# Swapping side chains on a minibinder for a response regulator

The target was a two-component system response regulator from unclassified Chloroflexota.

Target sequence: MRAHRRAARDRDHPSPDLGYPRDRMPDPLNGPAKRVVIGEDDEPIAVLLRDAINDQPGYQAVVVADGRKALDGARDGHPDLLILDIMMPGLSGFEVYDRIRADAATATLPVLFISAAVDHFAEDFLRRGITDVIAKPFELNDVLDRVRAICPPAA

Starting minibinder: MSPLEQSLAFIESIDDPDVARLLARVLRDYVPKSRPSDAELAETLLLFQSYYRYRARRRRERQ

In silico complex, binder last:
Amino acid sequence: MRAHRRAARDRDHPSPDLGYPRDRMPDPLNGPAKRVVIGEDDEPIAVLLRDAINDQPGYQAVVVADGRKALDGARDGHPDLLILDIMMPGLSGFEVYDRIRADAATATLPVLFISAAVDHFAEDFLRRGITDVIAKPFELNDVLDRVRAICPPAA
Amino acid sequence: MSPLEQSLAFIESIDDPDVARLLARVLRDYVPKSRPSDAELAETLLLFQSYYRYRARRRRERQ
């Protein structure tokens, strides 16, 4: 049983984003995909992260461009990994992180930050004990290696 | 070579039509909407170079 559902229910626009299945039910002939929510409002970065992660066997990714939507996706979508930029409309990535960790339902959700000016935010990361951080600009293969390390595929 | 010259060389070298189409779509939509600085545009093209390398690695792994 499973596990299930999701990102489309968190959106109130009927956007023609060619998003991934609104998880009505698990596909019984495939292993469960790891679900990744990406909070990133920079469109070139968002598009390439989503495409590269979706191309990985055993993963499904969706993008939201707003910190509140990232928080809602983490709470309602039950993802296996949350990838966050710091600077987003609505809630910042740190504000999303703090709310995730304060809520028992999401307190253990793995989070990977992808951020510009990592040295500028070093104390913010240190104070929160955050070590899963990749600096912009990045190589996509490094991001994918880190995603697989934090959130290994099923089987 | 300047960042602009490096970016033009990459664009001219793209032999993966899916990368070329995605780049064209992003440049068509991203540039007019966001009006990036030259530095921001160069970072975007570096990210597309990374994407191109990822796809090349992926093709080799499937062989």

All structures and outcomes here were computed, and none was measured in an experiment.

## Along the binder's helix 3

The first design carried L47A, shortening a leucine that lay against target I45, L48 and F138. This variant was predicted to lower affinity sharply. It could not be placed reliably on the target, suggesting that the starting binder depended on that nonpolar contact. The starting sequence remained the working design.

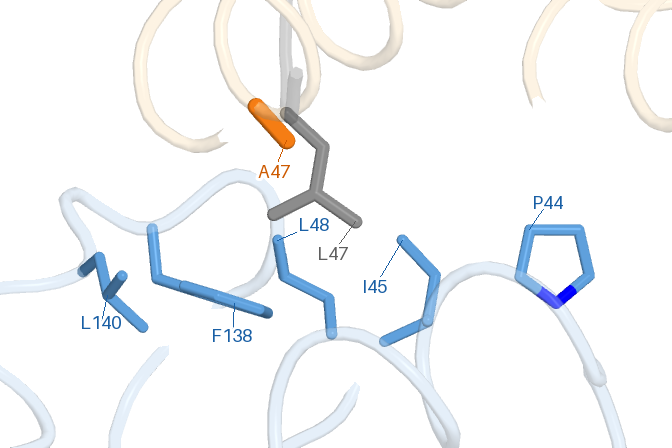
L47A, with the old side chain in gray, the new one in orange, and target residues including I45, L48 and F138 in blue. Dashes in these pictures mark polar contacts in a single prediction; the discussion ignores those that don't recur across predictions.

Next came F48Q, S50K and R58F. Binder F48 had touched target L48, S50 had hydrogen-bonded to target E139 and the L140 backbone, and R58 had formed a salt bridge with target D55. Computed binding was much weaker, and the swaps were dropped. No dependable binding arrangement emerged, perhaps because nonpolar and polar contacts were disturbed together.

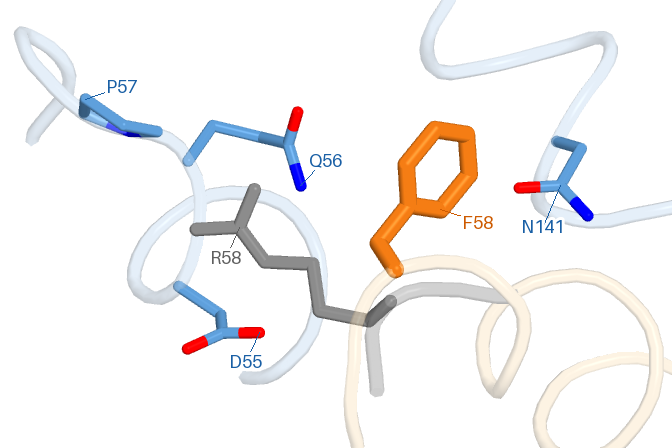
R58F near target D55 and Q56, with the variant laid onto the earlier pose.

E43T and L47Y paired a swap at binder E43, which had no stable partner, with another at the leucine beside target I45, L48 and F138. The change seemed to help predicted binding, and this became the working design. Y47 kept target I45 and F138 and traded L48 for P137, while binder R57 gained a hydrogen bond to target N141. The ring's reach may have helped, as may removing a negative charge near an acidic surface.

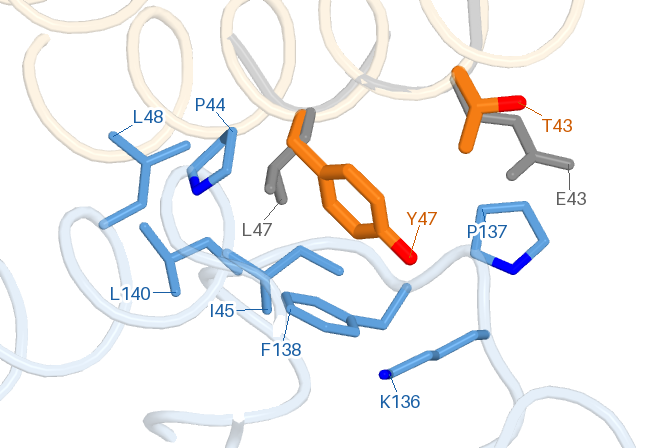
L47Y and E43T, with target I45, P137 and F138.

R57Q replaced an arginine that hydrogen-bonded to target N141 and paired with D145, though it also lay near the target's positive R148. The expected effect on affinity was detrimental, so arginine stayed. Glutamine kept the hydrogen bond but lost the salt bridge, which was probably worth more than relief from charge repulsion.

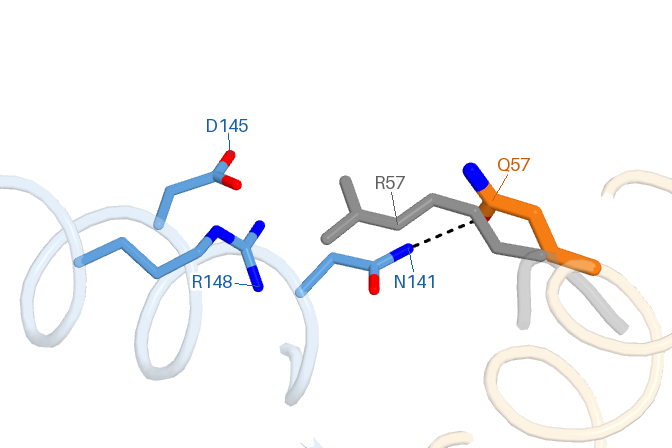
R57Q beside target N141, D145 and R148.

L46P changed a helix 3 leucine that made no lasting contact with the target. The variant was predicted to enhance affinity greatly and became the working design. Proline did not engage the target either, but binder L23 now reached target L48, and binder K33 formed a salt bridge with target E43. Proline restricts the backbone and may have adjusted how the helices sat, though the contacts do not establish that.

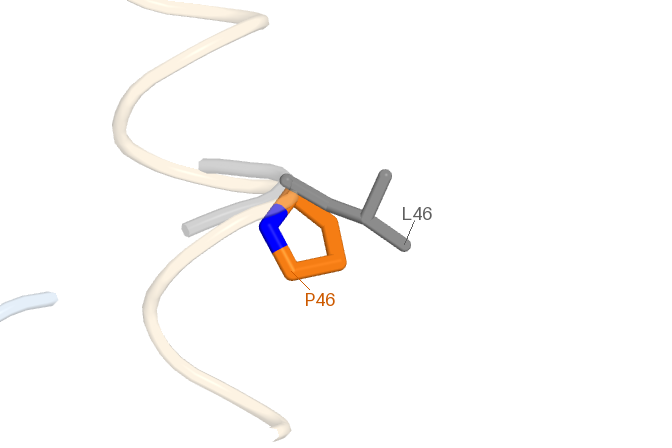
L46P, with no target residue near enough to draw.

## Helix 2 and its neighbors

V26L, R57Q and R58Q came together. On helix 2, V26 had rested on target P44 and V47, while the helix 3 arginines paired with target D145 and D55. The computation gave weaker binding, and the set was discarded. L26 added contact with target L48 and Q57 hydrogen-bonded to target N141, but Q58 only grazed the surface. Losing the salt bridges plausibly outweighed the extra packing.

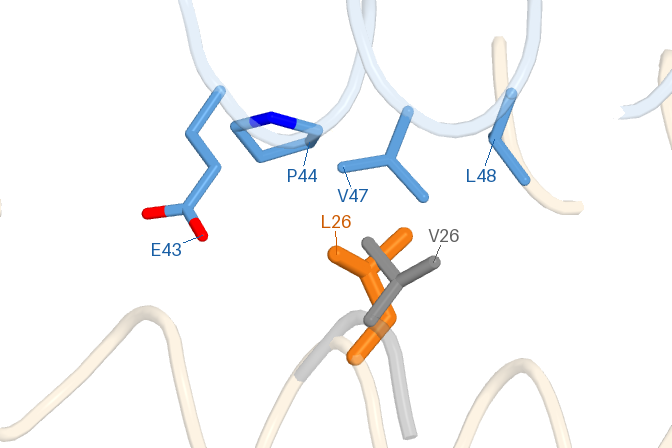
V26L among target P44, V47 and L48.

R21N, L23Y and V26F all fell on helix 2, where R21 had no regular partner, L23 touched target L48, and V26 touched target P44 and V47. In the prediction, these changes seemed to hurt badly, and none was kept. The binder shifted, bringing F26 against target L18 and pulling binder Y30 and T44 off target P44. The larger rings may not have fitted the original arrangement.

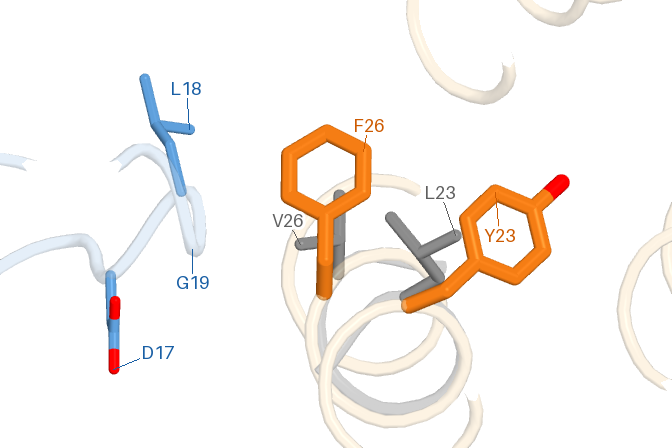
V26F and L23Y with target D17, L18 and G19, the old binder laid onto the new pose.

S13R, D29N and T43Q altered one residue on each helix. Only D29 had a target contact, a faint one with E43. Essentially no effect on affinity was expected, and the working design stood. N29 still brushed target E43 and the other two stayed unengaged, which likely explains the tolerance.

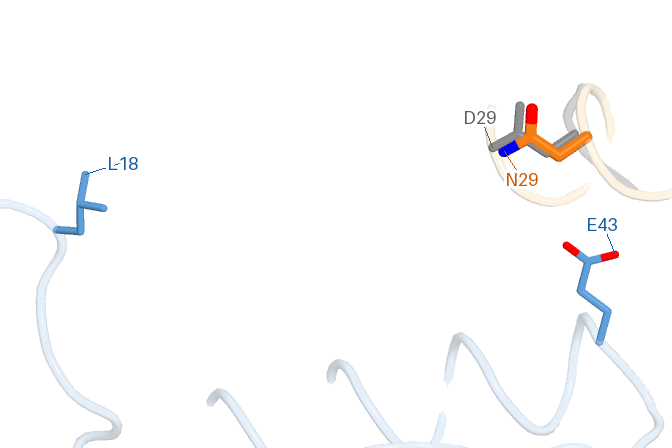
D29N with target L18 and E43.

## Tyrosines and charged side chains

Y54A and R57K both lay on helix 3. Y54 had nestled against target A52 and L144 and hydrogen-bonded to D55 and Q56, while R57 met target N141 and D145. The variant was rated as strongly lowering predicted affinity and was set aside. It had no clear placement on the target. Since lysine preserves the charge, the lost tyrosine is the likelier cause, but neither swap was tested alone.

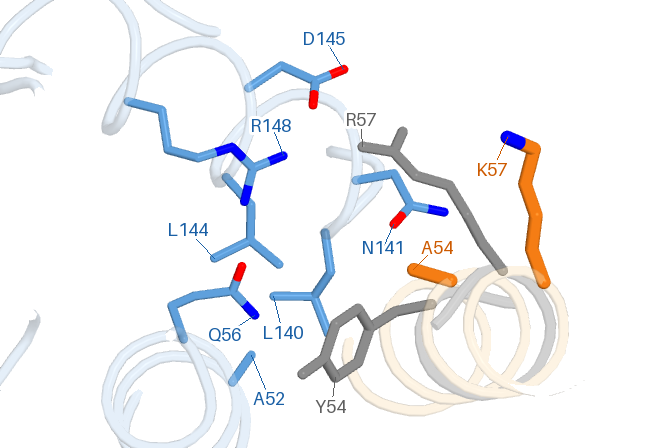
Y54A and R57K laid onto the earlier pose, near target A52, Q56, L144 and D145.

Y30E replaced a helix 2 ring that lay across target E43 and P44. Computed binding was far weaker, so tyrosine stayed. The glutamate still touched target P44, but binder T44 no longer did. Losing the ring's broad surface probably mattered, and an acid near target E43 may have added repulsion.

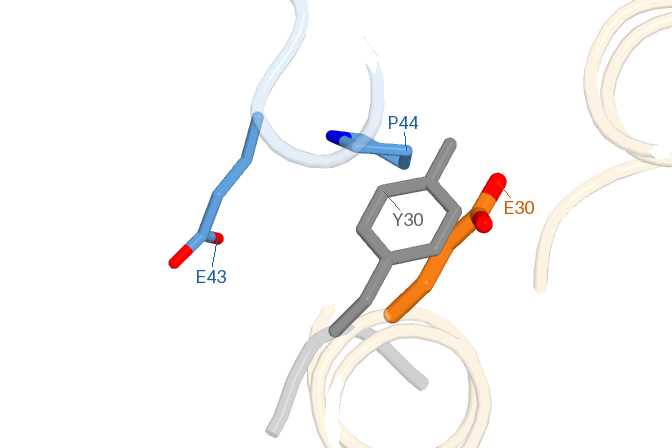
Y30E beside target E43 and P44.

L22R changed a helix 2 leucine that only skimmed target L48 and D51. The swap seemed to do next to nothing for predicted binding and was not adopted. R22 made a salt bridge with target D51, but binder Y51 lost its hydrogen bond and packing to that same aspartate. One interaction apparently replaced another.

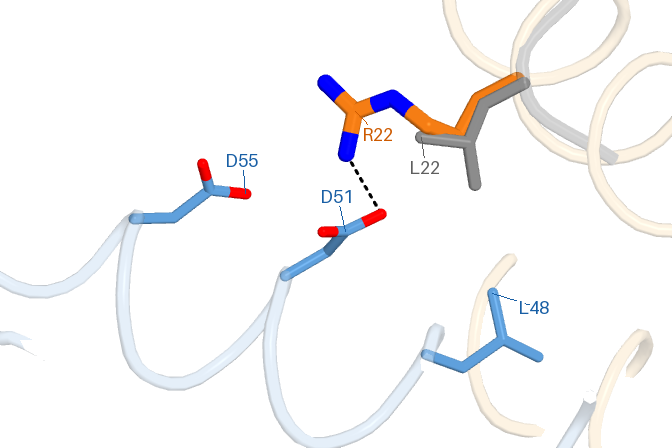
L22R with target L48, D51 and D55.

R53E and R55K altered two helix 3 arginines, the first paired with target E139 and the second without a consistent partner. The expected effect on affinity was severely detrimental, and both arginines stayed. The modelled complex became uncertain. Charge reversal opposite target E139 is the natural suspect, although it was not isolated.

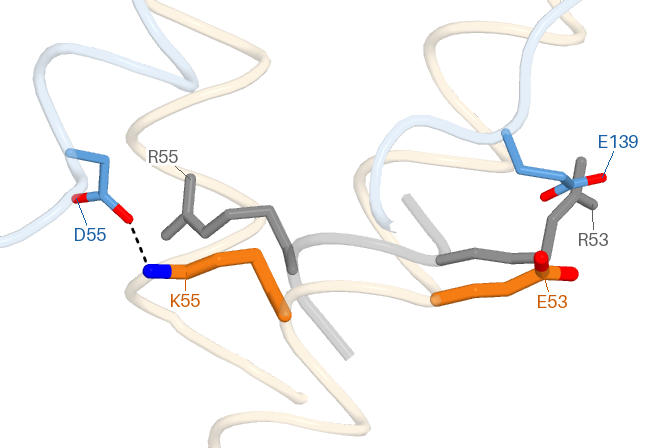
R53E and R55K with target D55 and E139.

## Facing target P44, I45 and L48

Y47V shrank the binder tyrosine that touched target I45, P137 and F138. The variant was predicted to roughly preserve affinity, leaving the working design unchanged. Valine reached only target I45. Meanwhile, binder S50 exchanged its hydrogen bond to target E139 for one to the F138 backbone, and binder L22 settled against target L48. These adjustments may have compensated for the smaller side chain.

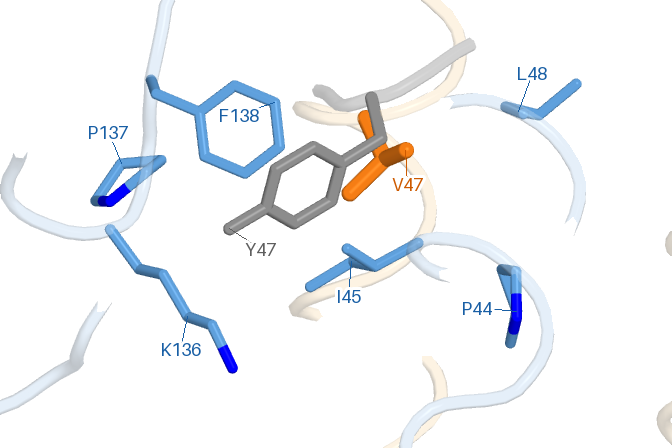
Y47V near target I45, P137 and F138.

Y30I, Y47Q and Y51N replaced three binder tyrosines. Y30 had covered target E43 and P44, Y47 had met target I45, P137 and F138, and Y51 had touched target L48 and L140 while hydrogen-bonding to D51. Computed binding fell steeply, and the swaps were rejected. No convincing docked arrangement remained, probably because so much aromatic surface went at once.

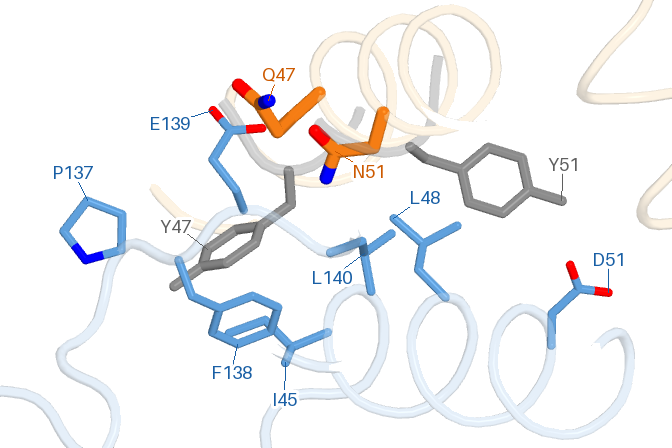
Y51N and Y47Q laid onto the earlier pose, with target I45, L48, D51 and L140.

Y30L and P46L exchanged the ring over target E43 and P44 for leucine and returned the noncontacting binder position 46 to its starting residue. The pair seemed to hurt predicted binding greatly and was not kept. L30 touched only target P44, binder D29 came near the like-charged target E43, and binder L23 lost target L48. Earlier designs had favored both the tyrosine and the proline, so either loss could have contributed.

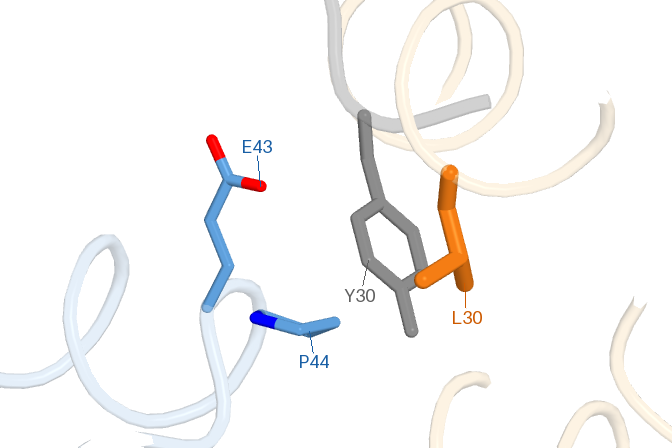
Y30L beside target E43 and P44.

L22F, P32E and Y47A spanned helices 2 and 3. L22 had lightly touched target L48 and D51, P32 had no persistent contact, and Y47 had leaned on target I45, P137 and F138. The expected effect on affinity was beneficial, and all three swaps entered the working design. F22 pressed against target L48 and D51, while A47 only brushed target I45 and L48. Binder T43 gained a hydrogen bond to target D42, and S50 gained one to the target F138 backbone while losing E139. Added packing from F22 may have offset the small alanine, but no single swap can take the credit.

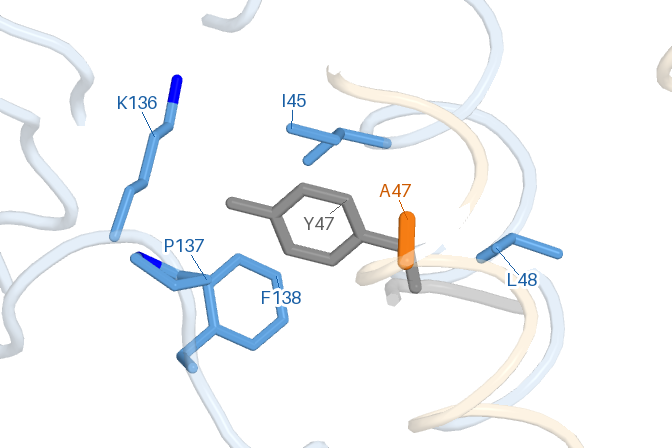
Y47A with target I45, L48, P137 and F138.

## The whole interface

That design was the best overall, with far better predicted binding than the start and a confidently modelled interface. It carried L22F, P32E, E43T, L46P and L47A.

Final sequence: MSPLEQSLAFIESIDDPDVARFLARVLRDYVEKSRPSDAELATTLPAFQSYYRYRARRRRERQ

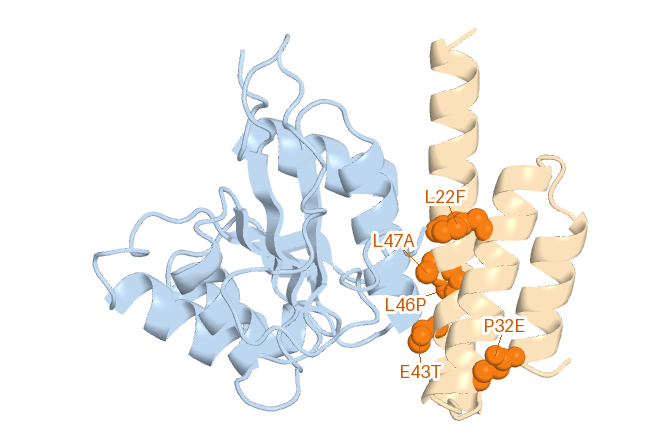
The final complex, with the target pale blue, the binder pale orange and side chains that differ from the start as orange spheres.

The predictions favor nonpolar and aromatic cover for target P44, V47, L48, L140 and L144. On binder helix 2, that means tyrosine at 30, a compact valine at 26 and possibly phenylalanine at 22. On helix 3, it means F48 together with Y51 and Y54, whose rings pack while their hydroxyls can hydrogen-bond to target D51, D55 and Q56. The evidence for most of these comes from contacts and combined swaps.

Around that core, the predictions favor arginines at binder 53 and 58, facing target E139 and D55, and small hydrogen-bonding residues at 43 and 50. Arginine also beat glutamine at 57, although it was not among the final contacts. Proline at binder 46 was strongly favored without touching the target. Binder position 47 depended on its surroundings, since alanine was very costly at the start yet appeared in the best design.

The predictions argue against stripping out the tyrosines at binder 30, 51 and 54, crowding 23 and 26 with large rings together, and giving up salt bridges or placing acids opposite the target's acidic residues.